Side-chain swaps in a minibinder against a bacterial lipocalin-like protein

This site on a bacterial lipocalin-like domain-containing protein mixes aromatic and aliphatic side chains with charged ones across strands, loops and a helical stretch. A binder has to cover the oily patches without leaving nearby polar groups cut off from water and unpaired. All structures and effects here are predictions, and none rests on a measurement.

Target sequence: MKLPLFFLLLVTLSACNEGKSSDTVTEQEAQQDLALKLNGTWEMVGYYNYVNNKITDSFQPNLGYRQVKMYTDQKVMWSKNVPSDSSEWFGYGSYKQDNDELTETLEYGSEMMRRIIEEKHEFKYELVLEKNRFSQIEVDDEGNRLYSENYKRIE

Starting binder, a helical design of 67 residues: EKELSKKARRILRKMYMASGFPAYVTKQALELLKDADDVSEMREVVEDFAEKYGDDNLVDEAEEILQ

Predicted structure:
Amino acid sequence: MKLPLFFLLLVTLSACNEGKSSDTVTEQEAQQDLALKLNGTWEMVGYYNYVNNKITDSFQPNLGYRQVKMYTDQKVMWSKNVPSDSSEWFGYGSYKQDNDELTETLEYGSEMMRRIIEEKHEFKYELVLEKNRFSQIEVDDEGNRLYSENYKRIE
Amino acid sequence: EKELSKKARRILRKMYMASGFPAYVTKQALELLKDADDVSEMREVVEDFAEKYGDDNLVDEAEEILQ
């Protein structure tokens, strides 16, 4: 892992009292954790409905349903594995994270997704981001929460 | 009204989990389903989305919810 090697070099130049394993690594990783990032691979684990900005209902993926999102520094891609008889759904594009707002600009995808992209290619969500979980929340024009896709980090 | 709102959310779940519609599509569907005055109007919304996005099963699955 590049982070420990890179981190160790910074630690040995900066401080001797921490050793190379725990305290200095913890402080830098804590600072990186406070600047939370979407980078990685995530699997959807729940779908929540909201009424008056309160969760009223939640569903878990059925057997066979999987939805995975991958983020790099600037790119997003996602795919849905829906039980048989369903259309293919996947998308690829760029994204920006700005505090509690996620903006995805899709460039291409599965056939139906391409039809959607021709009409609208920029998608905005409310974002609640933690180290190993995030929620992608649909809001109406007044900012009321409608429903969310909820993800757990798998990488 | 309360009953129609429950039906709308159940249809939205079918669109999302069974049909695989992306969030943008399900948001549009939810807005139209919420504005429907009766199950007949809700059926029309479902039929329009099924036709537009090519999901032959959605109408049948939604019918269990609508009746």
């Amino acid at each position: 892992m590049k982070l420990p090697l890179f981190f160790l070099l910074l630690v040995t130049l900066s401080a001797c009292n921490e050793g190379k394993s725990s305290d200095t690594v913890t402080e830098q990783e804590a600072q990186q954790d406070l600047a939370l990032k979407l980078n990685g691979t995530w699997e959807m684990v729940g779908y929540y409905n909201y009424v008056n900005n309160k969760i009223t209902d939640s569903f878990q993926p059925n057997l066979g349903y999987r939805q995975v999102k991958m983020y790099t520094d600037q790119k997003v891609m996602w795919s849905k594995n829906v039980p048989s008889d369903s259309s293919e759904w996947f998308g690829y594009g760029s994204y920006k994270q700005d505090n509690d707002e996620l903006t995805e600009t899709l460039e291409y995808g599965s056939e139906m997704m391409r039809r959607i992209i021709e009409e609208k290619h920029e998608f905005k969500y409310e974002l609640v981001l933690e180290k190993n979980r995030f929620s992608q929340i649909e809001v109406d024009d007044e900012g009321n929460r409608l429903y969310s896709e909820n993800y757990k980090r798998i990488e | 009204e309360k009953e129609l709102s429950k039906k709308a959310r159940r249809i939205l779940r079918k669109m999302y989990m069974a049909s695989g519609f992306p969030a943008y599509v399900t948001k549009q569907a939810l807005e139209l389903l919420k504005d429907a005055d009766d199950v007949s109007e809700m059926r029309e919304v479902v039929e329009d989305f099924a036709e537009k996005y090519g999901d032959d099963n959605l109408v049948d699955e939604a019918e269990e919810i609508l009746q």

Each round swaps binder residues in the running best, which at first is the starting design.

Round 1 tries Tyr53Met in helix 3. Once this swap is made, binding is expected to fall sharply relative to the running best. The tyrosine rests against target Met112 and Ile116, whereas the methionine variant cannot be placed reliably on the target. A flexible chain may be a poor substitute for a broad, rigid ring on this helical surface. Tyrosine stays.

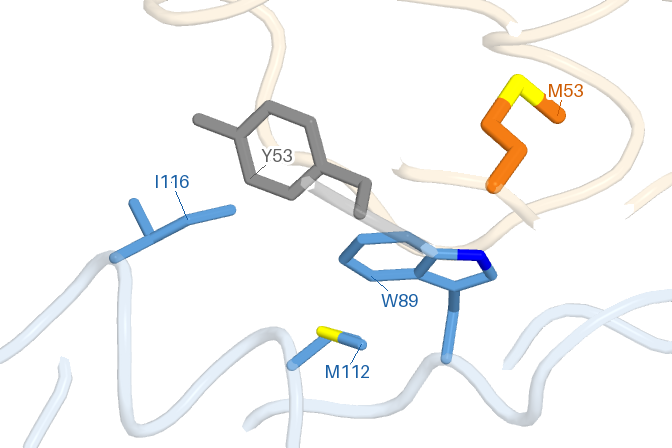
Tyr53Met is overlaid on the earlier design's pose, with the old side chain gray, the new one orange and target Trp89, Met112 and Ile116 blue. The close-ups each come from a single predicted structure, whose polar contacts are dashed; the description keeps to bonds found in a majority of the models.

Round 2 tries Arg13Met in helix 1. The variant's affinity is estimated to be lower than that of the running best. Arginine lies against target Phe59. Methionine could in principle suit an aromatic neighbor too, but the variant's placement is too uncertain to show why it fares worse. The swap is dropped.

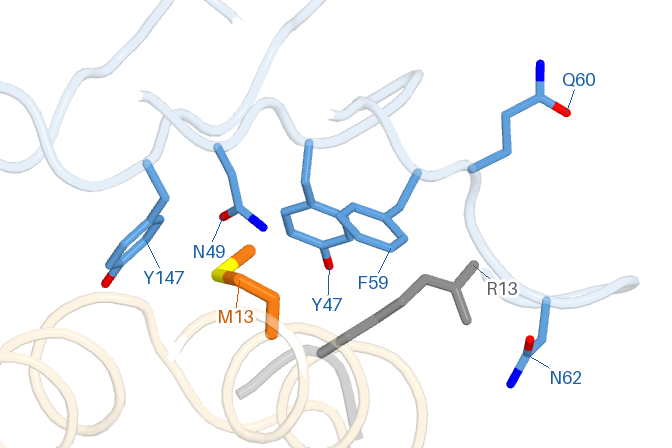
Arg13Met is shown with target residues including Tyr47, Asn49 and Phe59.

In round 3, Tyr24Lys in helix 2 is predicted to leave the binder less able to bind. The tyrosine sits among target Ile116, Lys120 and Phe123, and no dependable pose emerges with lysine. Losing a ring that covers nonpolar surface is a plausible cost, perhaps compounded by a positive charge near target Lys120. The running best is unchanged.

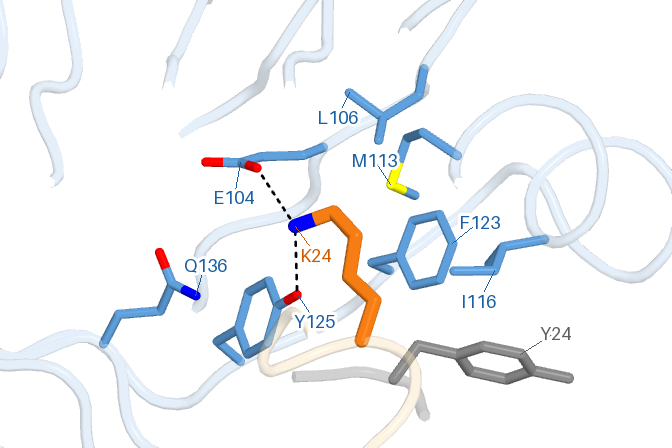
Tyr24Lys is shown with target residues including Ile116, Phe123 and Tyr125.

Round 4 moves to the loop after helix 3. With Gly54Asp in place, modelled binding is stronger than for the running best. Glycine only grazes target Met112, while aspartate packs against it and forms a salt bridge with target Arg115. Adding a side chain with a complementary charge probably accounts for the gain. The swap is carried forward.

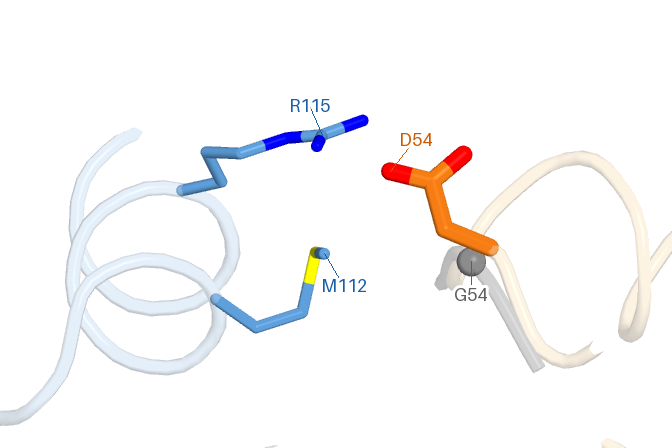
Gly54Asp is shown with target Met112 and Arg115.

Round 5 evaluates Arg13Gln. This binder is predicted to bind more weakly than the running best. Glutamine keeps the contact with target Phe59. Elsewhere, binder Met17 loses target Phe59 and binder Ala23 stops packing against target Tyr147, although binder Pro22 gains target Ile116. The cost may therefore lie in how the whole binder sits. The swap is set aside.

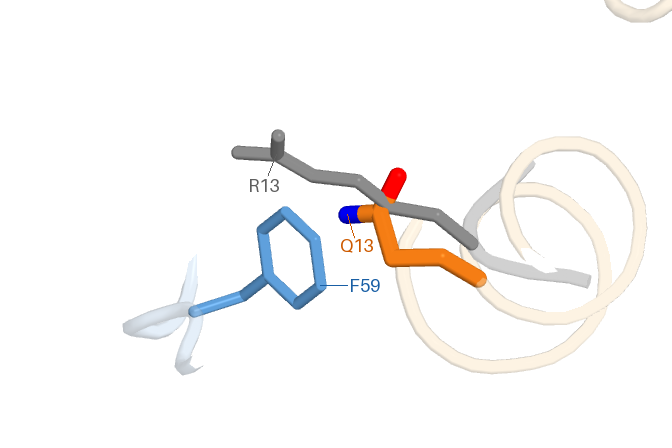
Arg13Gln is shown with target Phe59.

Round 6 pairs Arg13Met with Ser19Asn, both in helix 1. Once both are included, binding is expected to decrease greatly relative to the running best. Beforehand, the arginine meets target Phe59 and the serine just brushes target Asp85 and Trp89; afterward, the binding arrangement is unclear. Arg13Met is unfavorable alone in the starting design, but Ser19Asn has no separate test, so its share is uncertain. Neither is kept.

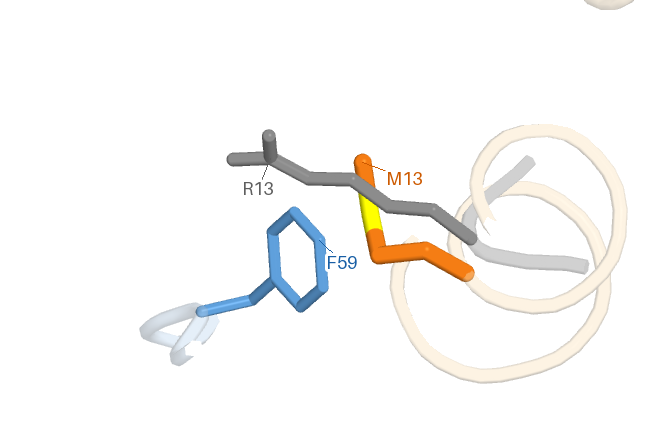
Arg13Met is shown with target Phe59.

In round 7, Arg13Met and Tyr24Gln together are predicted to leave the binder far less able to bind. The original residues cover separate target patches, Phe59 for the arginine and Ile116, Lys120 and Phe123 for the tyrosine. The variant has no trustworthy pose. Disturbing both patches may explain the large loss, though it cannot be assigned to either swap. Both are dropped.

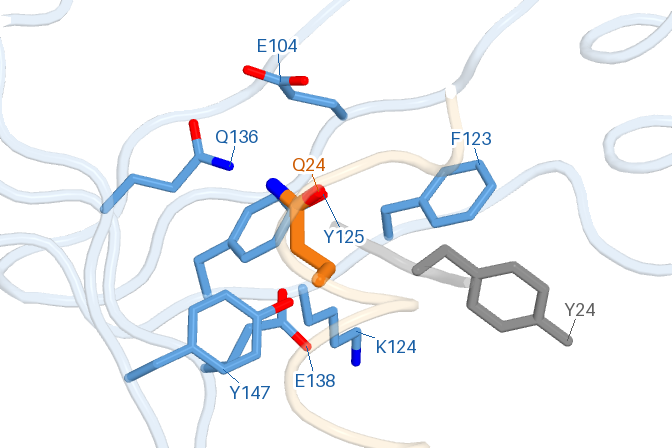
Tyr24Gln is overlaid on the earlier design's pose, with target residues including Phe123, Tyr125 and Gln136.

Round 8 turns to the loop between helices 1 and 2. With Phe21Gly in place, computed binding is much weaker than for the running best. The phenylalanine leans on target Trp89 while its backbone hydrogen-bonds to target Lys80. The glycine variant cannot be positioned with confidence. Glycine removes the ring and frees the backbone, which probably costs both packing and loop shape. Phenylalanine stays.

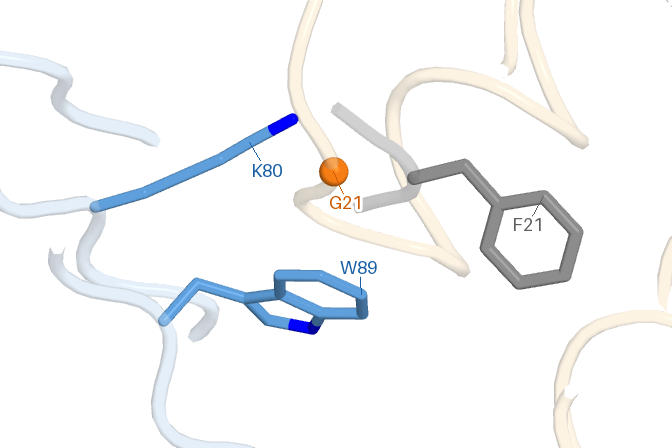
Phe21Gly is shown with target Lys80 and Trp89.

Round 9 evaluates Ala23Ser in helix 2 with Asp55Asn in the loop after helix 3. This binder is predicted to bind more strongly than the running best. Serine keeps alanine's backbone hydrogen bond to target Tyr147 and adds side-chain bonds to target Glu138 and Tyr147. Asparagine hydrogen-bonds to target Asp85, where aspartate has no steady partner. Binder Asn57 also gains a bond to the backbone of target Ser84, and some helix 1 packing shifts. Each swap offers a donor to a target carboxylate, so either could contribute. They are carried forward together.

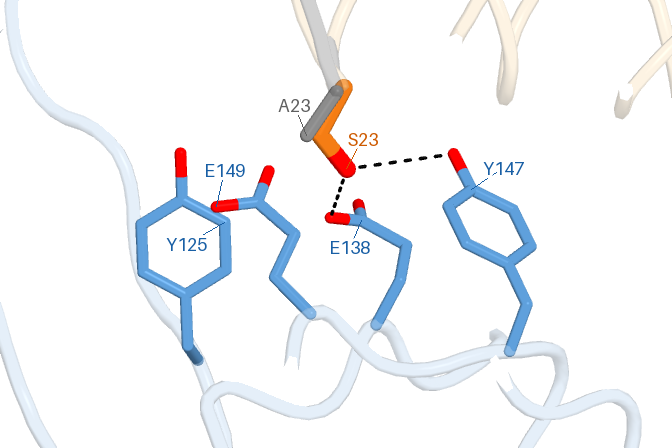
Ala23Ser is shown with target Tyr125, Glu138, Tyr147 and Glu149.

Round 10 tries Ser23Tyr. Once it is introduced, binding is expected to drop steeply relative to the running best. Tyrosine packs against target Glu138 and Tyr147 but loses serine's hydrogen bonds. Despite some new contacts elsewhere, binder Tyr16 also loses its bond to target Gln67 and its packing on target Glu149. The ring seems too bulky for a spot that accommodates alanine or serine. Serine stays.

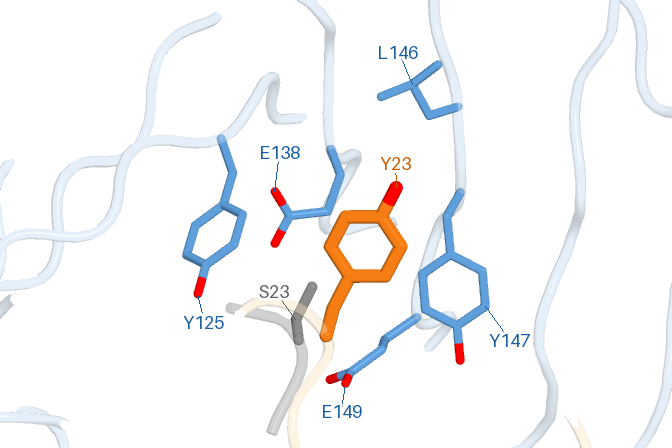
Ser23Tyr is shown with target residues including Glu138, Leu146 and Tyr147.

Round 11 tries Tyr53Phe. The variant's affinity is estimated to be close to that of the running best. Phenylalanine preserves the packing against target Met112 and Ile116 and also reaches target Trp89. Taken with the methionine result, this suggests that the ring matters and the hydroxyl is dispensable. The running best keeps tyrosine.

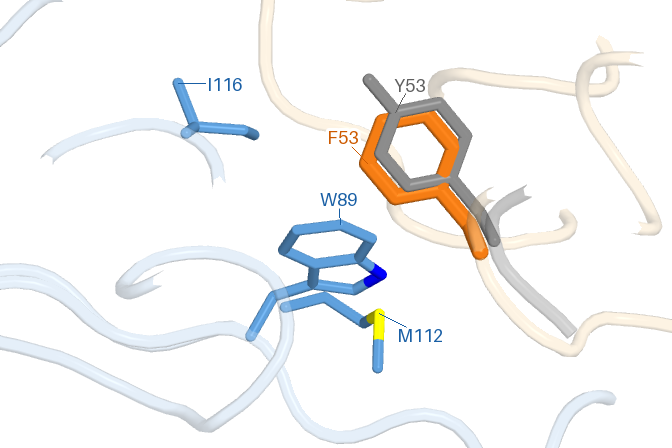
Tyr53Phe is shown with target Trp89, Met112 and Ile116.

In round 12, Glu1Met at the amino terminus is predicted to leave the binder better able to bind. Neither residue holds a steady contact with the target. Binder Leu30 gains packing against target Tyr147, but the contacts do not explain how this swap helps. It is carried forward.

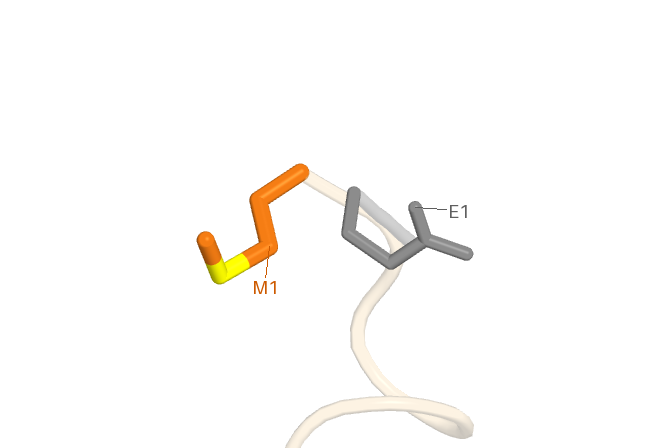
Glu1Met is shown with no target residue close enough to draw.

Round 13 returns to helix 1. With Arg13Leu in place, modelled binding is stronger than for the running best. Both side chains contact target Tyr47 and Phe59, and binder Met17 loses its contact with that tyrosine, so the contacts alone give no clear reason. Leucine's compact, branched shape may fit these rings better than flexible arginine, methionine or glutamine. Hydrophobicity alone would not account for methionine's poorer showing. Leucine joins the running best.

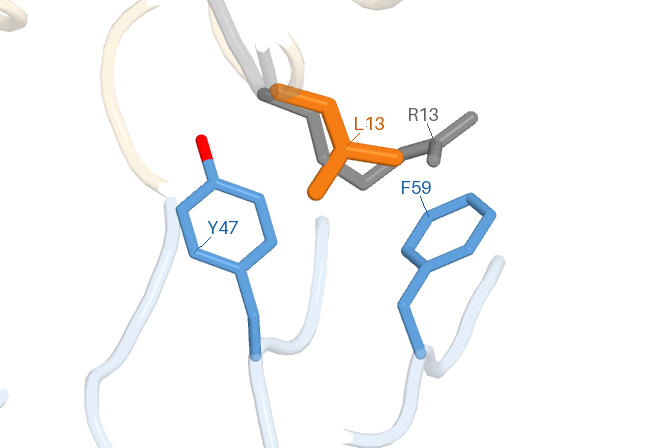
Arg13Leu is shown with target Tyr47 and Phe59.

Round 14 evaluates Asn55Tyr. This binder is predicted to bind far more weakly than the running best. The asparagine's hydrogen bond to target Asp85 gives way to a glancing contact. Binder Tyr16, Met17 and Ser23 also lose some packing, while binder Thr26 gains some. The long ring probably cannot put its donor where the short amide does, and may unsettle the wider fit. Asparagine stays.

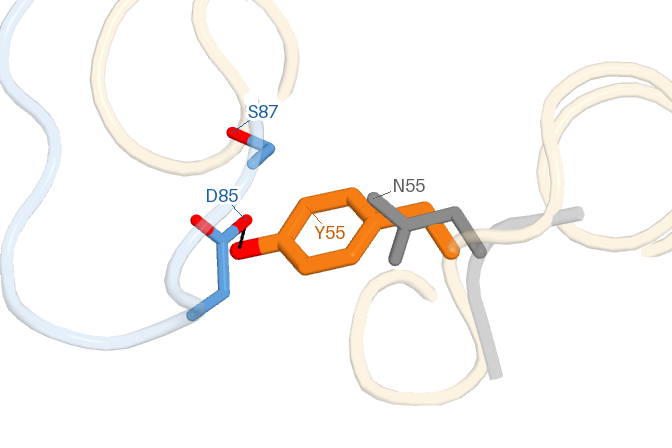
Asn55Tyr is shown with target Asp85 and Ser87.

Round 15 tries Ala18Gly near the end of helix 1. Once this swap is made, binding is expected to stay level with the running best. Both residues hydrogen-bond to target Ser84 through their backbone, which may be why the methyl group matters little. Neighboring contacts shift without an evident net effect, and alanine is retained.

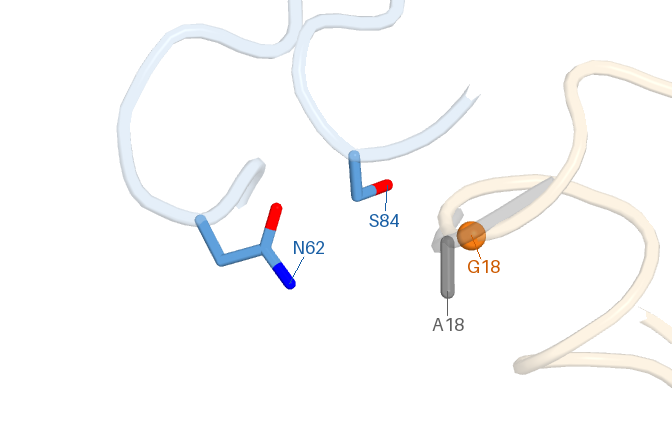
Ala18Gly is shown with target Asn62 and Ser84.

Round 16 tries Lys27Gln in helix 2. The variant's affinity is estimated to be far lower than that of the running best. Lysine packs along target Glu138 and Leu146, forms a salt bridge with that glutamate and hydrogen-bonds to the backbone of target Val139, while its own backbone bonds to target Tyr147. Glutamine merely rests against that tyrosine. Binder Arg9 also trades its bonds to the target's backbone for a salt bridge with target Asp57. A shorter, neutral amide apparently cannot replace lysine's reach and charge, and lysine stays.

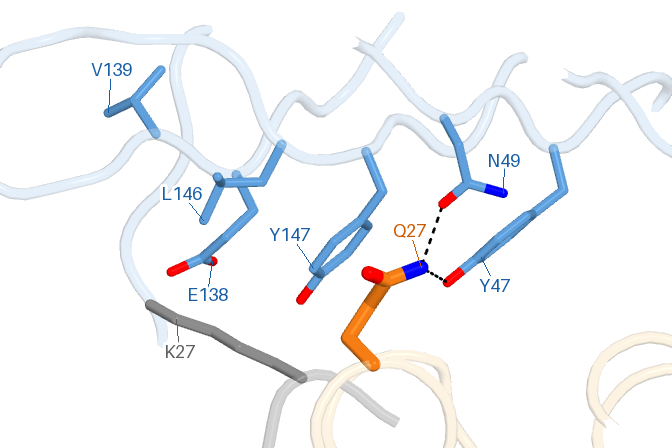
Lys27Gln is shown with target residues including Glu138, Val139, Leu146 and Tyr147.

The best design overall is the one from round 13, carrying Glu1Met, Arg13Leu, Ala23Ser, Gly54Asp and Asp55Asn. It is predicted to bind far better than the start, with a confidently modelled interface.

Final sequence: MKELSKKARRILLKMYMASGFPSYVTKQALELLKDADDVSEMREVVEDFAEKYDNDNLVDEAEEILQ

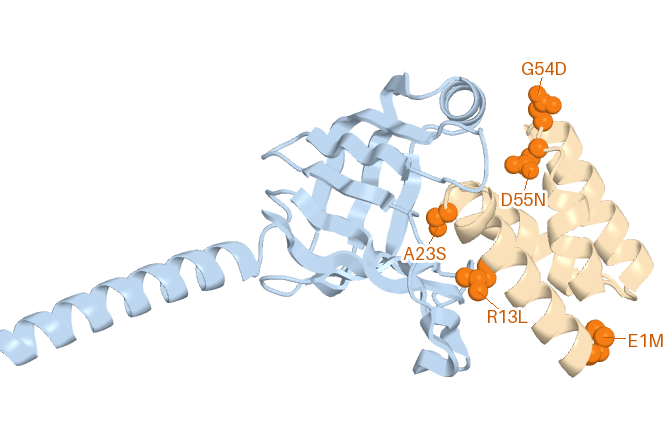
The whole final complex shows the target in pale blue and the binder in pale orange, with side chains that differ from the start as orange spheres.

On this target's nonpolar patches, the predictions favor side chains of well-matched shape. Binder position 13 does best with leucine against target Tyr47 and Phe59, position 24 with tyrosine against target Ile116 and Phe123, and position 53 with tyrosine or phenylalanine against target Met112 and Ile116. Binder Phe21 is worth preserving in the loop that meets target Lys80 and Trp89. Binder Tyr16 and Met17 also make broad contact, although no swap tests them.

Around the target's charges, the predictions favor complementary partners, notably binder Lys27 against target Glu138. Small donors at binder positions 23 and 55, facing target Glu138 and Asp85 respectively, are supported as a pair. Aspartate is preferred to glycine at binder position 54, though its salt bridge to target Arg115 is not among the final model's contacts, and the preference for binder Met1 remains unexplained. The predictions argue against trading the interface rings for flexible side chains or glycine, placing methionine or glutamine at binder position 13, replacing binder Lys27 with a neutral amide, or putting a bulky ring at binder position 23 or 55.